# Mutating a nanobody against a Chloroflexota DUF4177 protein

The target is a DUF4177 domain-containing protein from Chloroflexota.

Target sequence: MAKWEYLVRVFVCDKEDEVAVSYIMQEYPDRDWKELPKYDLLSLEAWLNQCGAEGWELVRLEPVDSVGKNGDLGFIYPQVNTWRHQHLCVFKRPAAAL

Starting nanobody, numbered sequentially along the chain: QVQLQESGGGLVQAGGSLRLSCAASGTTKTFLWMGWYRQAPGKERELVAGILSNGYALYADSVKGRFTISRDNAKNTVYLQMNSLKPEDTAVYYCAVRPLPIGDGFSRNYYWGQGTQVTVSS

Here is the predicted structure of the unmutated complex.
């Protein structure tokens, strides 16, 4: 019977994160990362690939508007124009695979 | 608790060299990111160089070709070799480490050292 381990995090697609930049430059060395938009999808891809390298399968990726100081999640709706590209991410991996 | 011990700062003449070290204790886990940041008086703290656990290094443009970052994962220690130092390199240099993202997510929670002064005289 399969058992699952879960990881739940809020992630920001932000090229100002030097870890994300390092993975982008490593994978795409011919790109000028300084010319990419702040919320470039390569930062999300880099993070997903890092999680995948550790055996995590993405189950759900959902944009969220904000995280309040009590942890409240604001979900995206059509009139949002200041989205900070925060994502609620849920991953799973087999517990017995380790 | 993770604790960082910086060493190797000091006063040096322009054109000289210094080697900074930062040892992390209080954990056996490998850090995803270990890096050196600097802050000159009246300026914002900036990344100087950082290195991923797999050895990939990222440098600020202002130090490329002069500085070399390296790490020893067995000792949880990061080094910064600073060559051809200029007066503009004068700053407090901070070591910072970031845990593996899976344990803390892809959070930007850094552990910071107290800083070591580097002064480059003209």
């Amino acid at each position: 019977m399969a058992k699952w381990e879960y990881l739940v995090r809020v992630f920001v697609c932000d090229k100002e994160d030097e870890v994300a930049v390092s993975y982008i430059m490593q994978e795409y060395p011919d790109r000028d990362w300084k010319e990419l938009p702040k919320y470039d999808l390569l930062s999300l891809e880099a993070w997903l690939n890092q999680c995948g390298a550790e055996g995590w399968e993405l189950v759900r990726l959902e944009p969220v508007d904000s995280v309040g100081k009590n942890g409240d999640l604001g979900f995206i709706y059509p009139q949002v124009n200041t989205w900070r590209h925060q994502h609620l991410c849920v991953f799973k991996r087999p517990a017995a695979a380790l | 608790q993770v604790q960082l011990q910086e060493s190797g700062g000091g006063l040096v003449q322009a054109g000289g060299s210094l080697r900074l070290s930062c040892a992390a204790s209080g954990t056996t886990k490998t850090f995803l990111w270990m890096g050196w940041y600097r802050q000159a008086p009246g300026k914002e703290r900036e990344l100087v160089a950082g290195i991923l656990s797999n050895g990939y290094a990222l440098y600020a443009d202002s130090v490329k070709g002069r500085f070399t970052i390296s790490r020893d994962n067995a000792k949880n220690t990061v080094y910064l070799q600073m060559n051809s130092l200029k007066p503009e390199d004068t700053a407090v240099y901070y070591c910072a480490v970031r845990p593996l993202p899976i344990g803390d997510g892809f959070s930007r929670n850094y552990y910071w050292g107290q800083g070591t002064q580097v002064t480059v005289s003209s």

All structures and outcomes here are computed, and none has been checked by experiment.

## The CDR loops on the target's helices

Problem: In the binder, W33 rests on target E18 and V19, Y56 covers target S22, M25 and Q26, and Y110 hydrogen-bonds to target E18. What does W33→V + Y56→T + Y110→T do?

Solution: Predicted affinity falls, and the starting design remains the current lead. The variant has no reliable placement, perhaps because small branched side chains cannot cover the surface that three aromatic ones did.

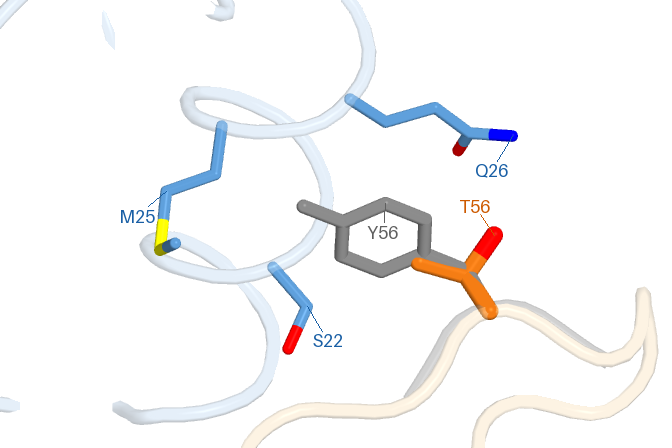
Y56→T laid onto the earlier pose, with the old side chain gray, the new one orange and target S22, M25 and Q26 blue. Throughout, dashed lines are the polar contacts of just the one model drawn; only those that persist from model to model count as bonds in the text.

Problem: Near binder Y56, L58 touches target V21 and M25. In CDR3, I102 meets target L7, E54 and W56, and the G103 backbone hydrogen-bonds to target R9. How does Y56→F + L58→R + I102→V + G103→D fare?

Solution: It is a better predicted binder and becomes the current lead. F56 keeps all three of tyrosine's partners, suggesting that the hydroxyl is dispensable. R58 retains target M25, V102 retains target W56, and D103 has no steady partner. Binder L52 leaves target Y23, while R98 and L100 gain target W47 and E54, respectively. CDR3 may sit better, but no single mutation can take the credit.

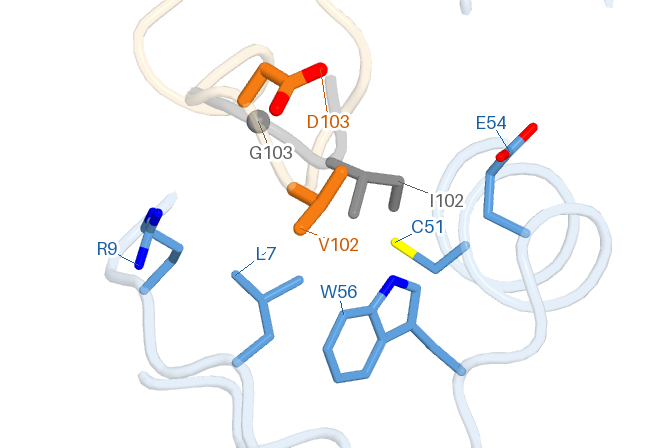
I102→V + G103→D beside target L7, R9, E54 and W56.

Problem: Binder L32 nestles against target V19, W47 and Q50, L52 touches target S22, and Y110 now only grazes target E18. What follows from L32→Y + L52→P + Y110→S?

Solution: Predicted affinity falls sharply, and no convincing complex emerges. Tyrosine may crowd the site at 32, and proline may distort CDR2.

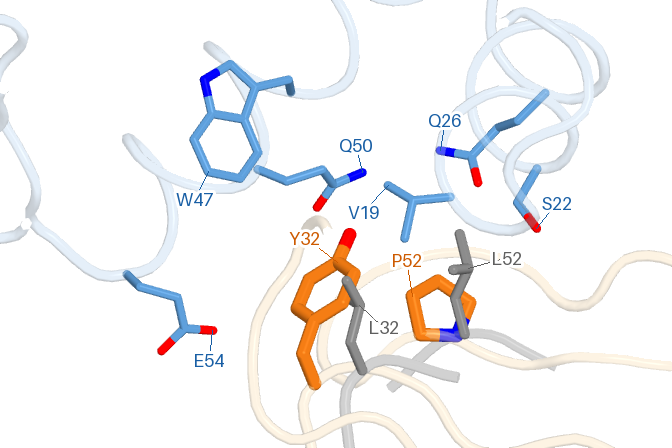
L32→Y + L52→P with target V19, S22, W47 and Q50.

Problem: Binder N54 hydrogen-bonds to target Q26, which F56 also touches, and P101 sits against target W47 and C51. Where does N54→L + F56→L + P101→S leave the design?

Solution: It is a far poorer predicted binder, with an uncertain pose. Leucine's side chain cannot hydrogen-bond, and removing the two rings probably costs packing.

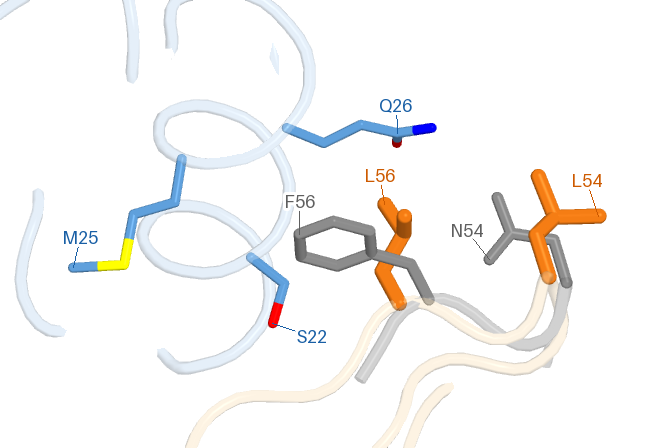
N54→L + F56→L near target S22, M25 and Q26.

Problem: Binder W33 lies on target E18 and V19, with Y110 brushing the same glutamate. How does this patch respond to W33→R + Y110→N?

Solution: Predicted affinity falls steeply, and the binder cannot be placed with confidence. Arginine complements glutamate's charge, but the patch may depend more on tryptophan's broad, flat face.

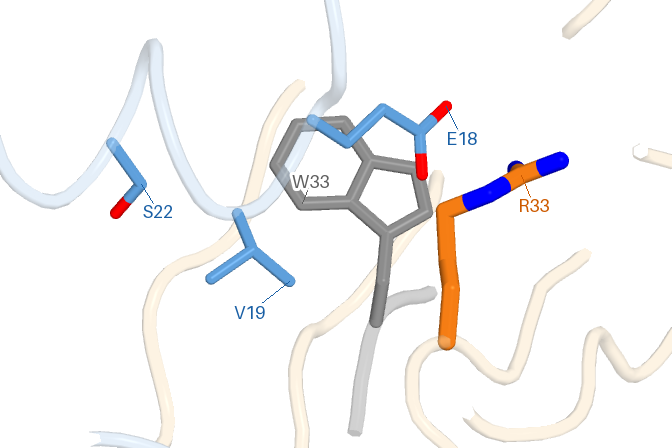
W33→R with target E18, V19 and S22.

Problem: Binder L32 touches target V19, W47 and Q50, while D104 forms a salt bridge with target R9. What about L32→F + D104→Y?

Solution: This step gives a poorer predicted binder. F32 keeps only target Q50, and Y104 hardly reaches R9. Binder L100 and F106 also lose target E54 and F11, respectively. A ring may fit badly at 32, and tyrosine cannot replace the charge pair.

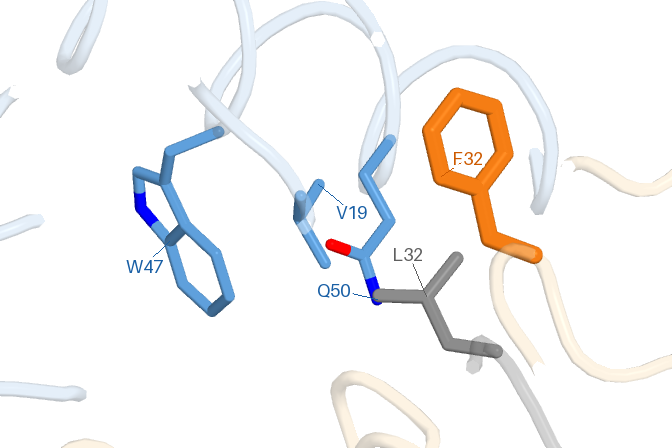
L32→F against target V19, W47 and Q50.

## The aromatic contacts and the acidic patch

Problem: Binder R108 forms salt bridges with target D14 and D17 and hydrogen-bonds to the target's V12 backbone. D104 pairs with target R9, and F56 covers target S22, M25 and Q26. What comes of F56→Y + D104→G + R108→T?

Solution: There is a large fall in predicted affinity, with no dependable pose. Tyrosine made the same contacts at 56 in the starting design, so the lost salt bridges are the likelier cause.

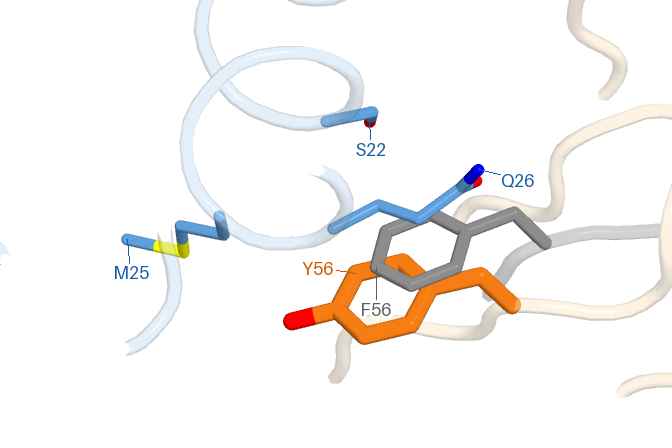
F56→Y beside target S22, M25 and Q26.

Problem: Binder L52 and F56 share target S22, and Y110 skims target E18. Which way does L52→Y + F56→V + Y110→N move the prediction?

Solution: The variant is a much poorer predicted binder, and its contacts are unresolved. Extra bulk at 52 apparently does not make up for the rings removed elsewhere.

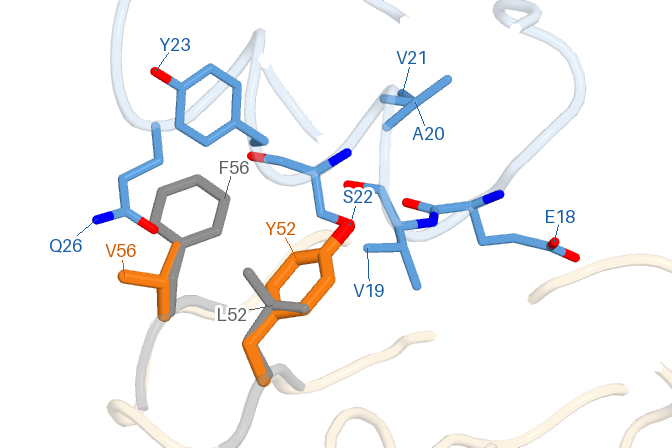
L52→Y + F56→V laid onto the earlier pose, with target V19, S22, Y23 and Q26.

Problem: Binder W33 and Y110 border target E18, F56 lies over target M25 and its neighbours, and R108 pairs with target D14 and D17. What happens with W33→L + F56→L + R108→S + Y110→I?

Solution: Predicted affinity falls a long way, leaving no trustworthy placement. Hydrophobicity alone may not substitute for aromatic shape, though the lost charge could matter too.

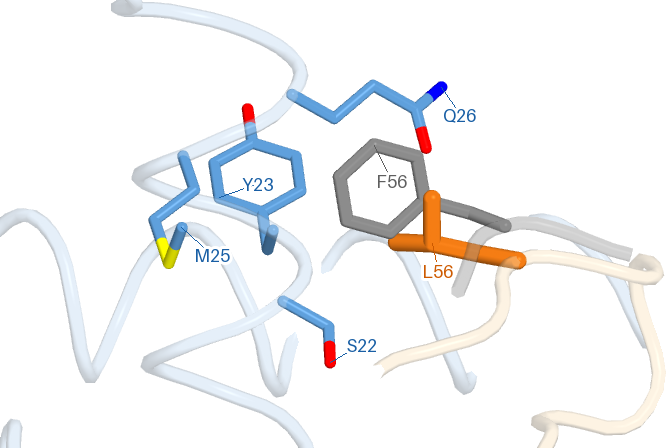
F56→L with target S22, Y23, M25 and Q26.

Problem: Binder R98 forms a salt bridge with target D17 and leans on target V19 and W47. G105 and Y110 only brush target W47 and E18, respectively. What is the effect of R98→I + G105→V + Y110→R?

Solution: Predicted affinity falls. I98 holds only target V19, V105 grazes target V8 to V10, and R110 scarcely reaches target D17. Binder S107 gains target F11 and W47, but L100, F106 and R108 lose packing. An arginine at 110 seems badly placed to take over from the one at 98.

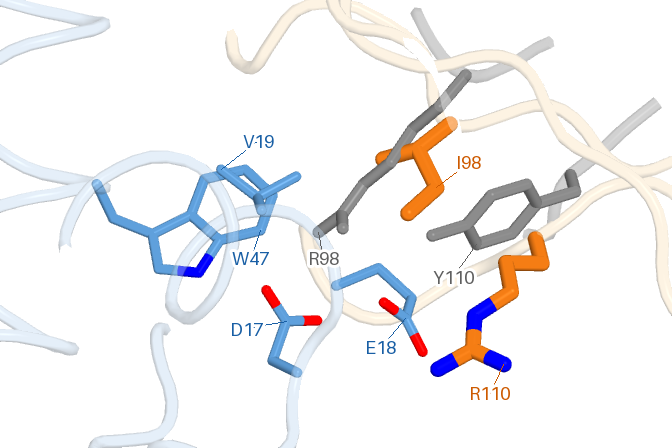
R98→I + Y110→R among target D17, E18, V19 and W47.

## Around target Q50, E54 and R9

Problem: Binder L32 contacts target V19, W47 and Q50, S53 has no steady partner, and L100 rests on target E54. How does L32→I + S53→R + L100→S compare?

Solution: Predicted affinity rises, making this the current lead. I32 keeps leucine's partners. R53 hydrogen-bonds to target Q50 and forms a salt bridge with E54, which also accepts a hydrogen bond from S100. Binder P101 gains target F11 and a backbone hydrogen bond to R9, V102 gains target E54, and F106 leaves F11. Polar partners plausibly suit the glutamate better than leucine does, although the mutations are not tested separately.

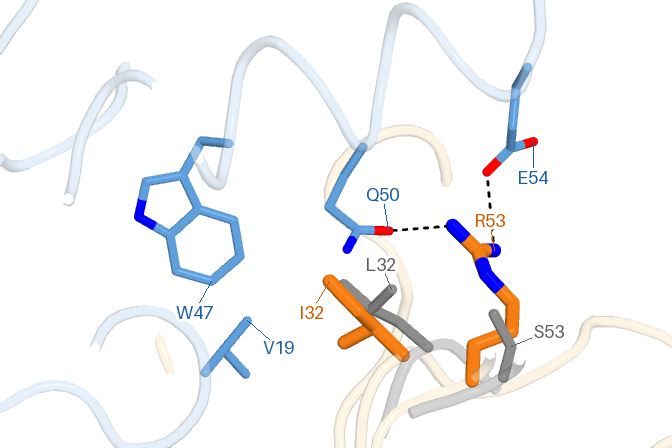
L32→I + S53→R with target V19, W47, Q50 and E54.

Problem: Binder P101 now touches target F11, W47, Q50 and C51, V102 touches target L7, C51, E54 and W56, and both backbones bond to target R9. L52 meets target V19 and S22. What does L52→G + P101→T + V102→F bring?

Solution: It yields a far poorer predicted binder with no credible pose. This snug stretch may need proline's rigidity and have little room for phenylalanine, while glycine strips away the side chain at 52.

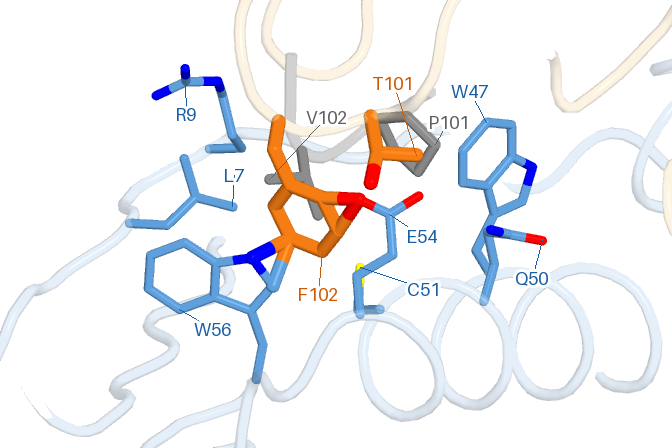
P101→T + V102→F near target R9, W47, C51 and W56.

Problem: Binder P101 sits by target F11 and W47, D104 and G105 lightly touch target R9, and R108 pairs with target D14 and D17. What should we expect of P101→E + D104→Y + G105→E + R108→I?

Solution: The result is a poorer predicted binder. E101 keeps target R9, F11 and W47 but loses Q50 and C51. Y104 still grazes R9, and E105 and I108 have no steady partners. The binder gains contacts with target Y23 and D17, yet I32 leaves target W47, and R53 and S100 lose hydrogen bonds. The disturbance seems to spread beyond the mutated sites.

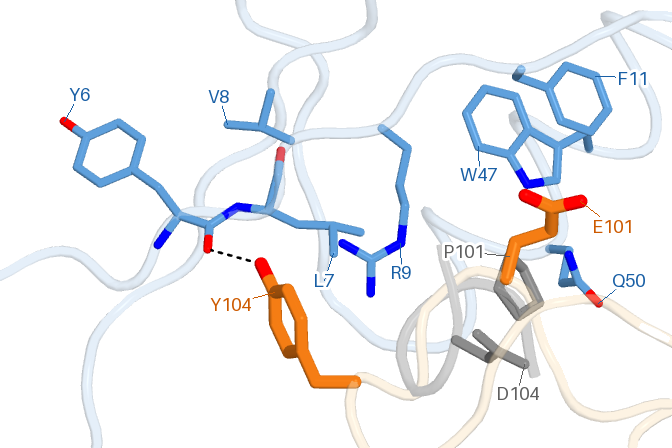
P101→E + D104→Y beside target R9, F11, W47 and Q50.

Problem: Binder F56 spans target S22, M25 and Q26, V102 sits among target L7, C51, E54 and W56, and R108 bridges to target D14 and D17. How does F56→V + V102→Q + R108→S turn out?

Solution: Predicted affinity falls heavily. V56 reaches only target Q26, Q102 keeps just target L7 and the backbone bond to R9, and S108 holds nothing steadily. Thinning three patches at once probably accounts for the fall.

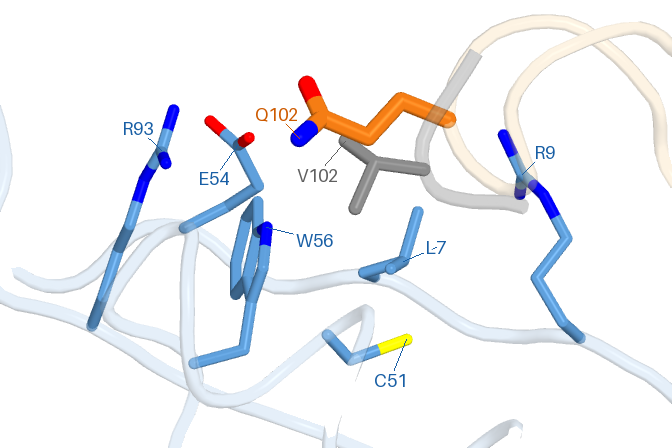
V102→Q with target L7, R9, C51, E54 and W56.

## The CDR2 edge and the CDR3 loop

Problem: Binder N54 hydrogen-bonds to target Q26, while F106 has no lasting target contact. What does N54→S + F106→D change?

Solution: Predicted affinity rises, and both mutations pass into the current lead. S54 keeps the bond, D106 remains unengaged, and binder V102 loses target L7. These contacts do not explain the gain.

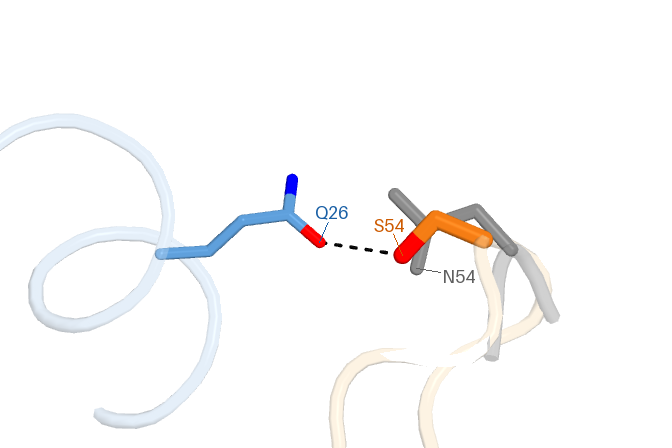
N54→S beside target Q26.

Problem: Binder R53 engages target Q50 and E54, and F56 covers target S22, M25 and Q26. What results from R53→K + F56→L?

Solution: This is a much poorer predicted binder. K53 keeps the salt bridge but loses target Q50, and L56 misses target M25. Binder Y37 and Y110 let go of target E18, which now pairs with R58, while V102 regains target L7. Arginine's forked tip and phenylalanine's ring may each span more partners than their replacements can.

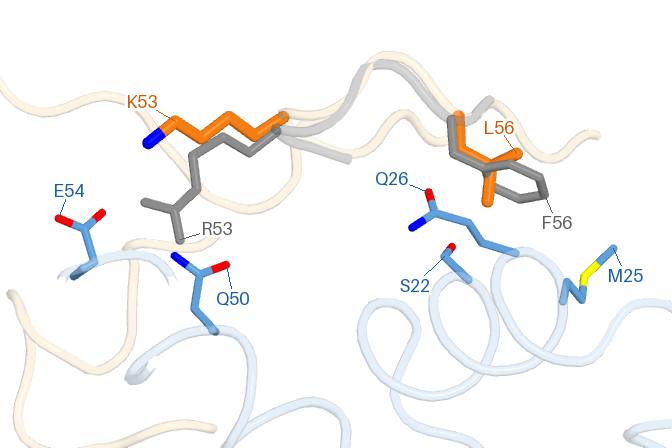
R53→K + F56→L with target S22, M25, Q26, Q50 and E54.

Problem: Binder W33 lies on target E18 and V19, and V102 on target C51, E54 and W56. G105 brushes target R9, and R108 now merely skims target V12. What happens after W33→F + V102→E + G105→Y + R108→D?

Solution: Predicted affinity falls sharply, and no reliable complex is found. The new carboxylates may be repelled, at 102 by target E54 and at 108 by target D14 and D17.

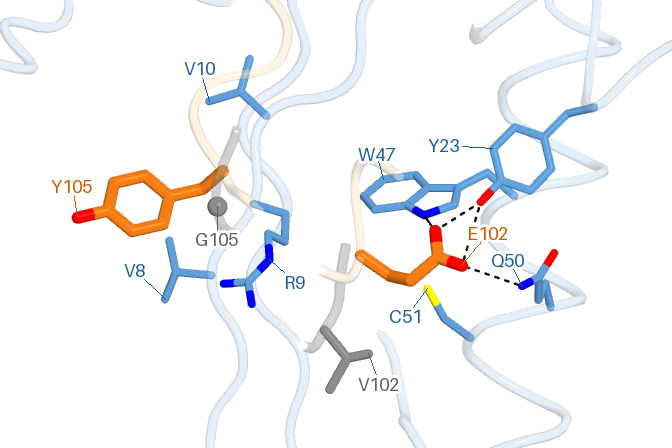
V102→E + G105→Y near target R9, W47, Q50 and C51.

Problem: Binder P101 fits against target F11, W47, Q50 and C51, while D103 lies near the like-charged target E54. How does P101→D + D103→I do?

Solution: It is a far poorer predicted binder, and the pose shifts. I103 finds target V10 and V67, but D101 only grazes target R9. Binder I32, Y37 and R53 each lose a contact as well. Putting a charge in proline's largely nonpolar seat probably outweighs any relief from repulsion.

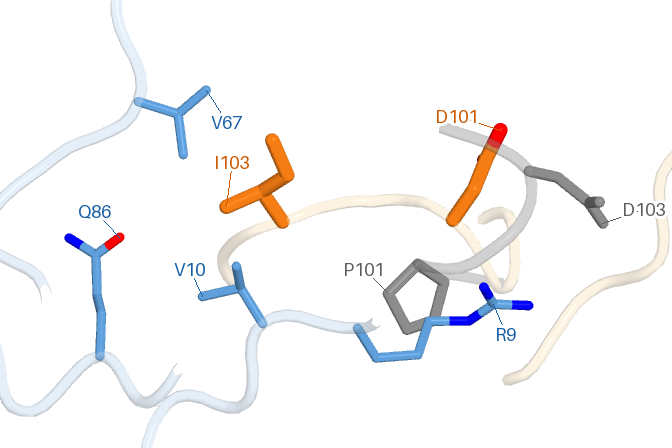
P101→D + D103→I, with the old binder laid onto the new pose, beside target R9, V10, V67 and Q86.

Problem: Binder R58 lies along target V21 and M25, R98 pairs with target D17 and touches V19, and D104 brushes target R9. Where does R58→Y + R98→D + D104→A take us?

Solution: Predicted affinity falls steeply, and the placement is uncertain. Reversing the charge that faces target D17 is a likely cause, though this step does not isolate it.

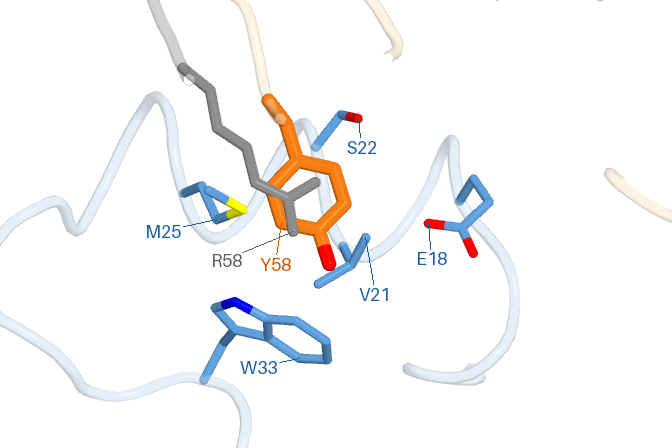
R58→Y with the target's E18, V21, S22, M25 and W33.

## The whole interface

The best design carries L32→I + S53→R + N54→S + Y56→F + L58→R + L100→S + I102→V + G103→D + F106→D. It is a far better predicted binder than the start, with a confidently modelled interface.

Its sequence: QVQLQESGGGLVQAGGSLRLSCAASGTTKTFIWMGWYRQAPGKERELVAGILRSGFARYADSVKGRFTISRDNAKNTVYLQMNSLKPEDTAVYYCAVRPSPVDDGDSRNYYWGQGTQVTVSS

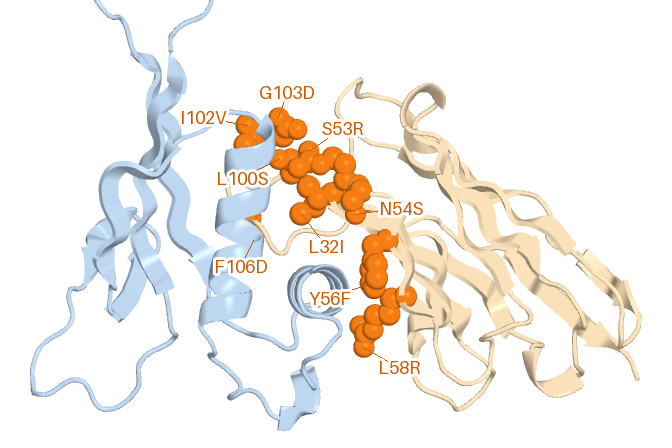
The final complex, with the target pale blue, the binder pale orange and side chains that differ from the start as orange spheres.

Every step combines mutations, so preferences at single positions are inferences. For packing, the predictions favor a branched aliphatic side chain at binder position 32 against target V19, W47 and Q50, tryptophan at 33 over target E18 and V19, and an aromatic ring at 56 across target S22, M25 and Q26. In CDR3 they favor proline at 101 and a compact nonpolar residue at 102, which together cover target F11, W47, C51 and W56 while their backbones bond to target R9.

Around this core, they favor positive charges and hydrogen-bond donors facing the target's acids: binder R53 and S100 at E54, R98 at D17, and Y37 and Y110 at E18. A small polar residue at binder 54 suits target Q26. Binder R108 also seems worth keeping, since every variant without it fares worse, although its final contact is slight.

The predictions disfavor designs that shrink the binder's aromatics at 33 and 56, put a ring at 32, replace P101, or add negative charge at 98, 102 or 108.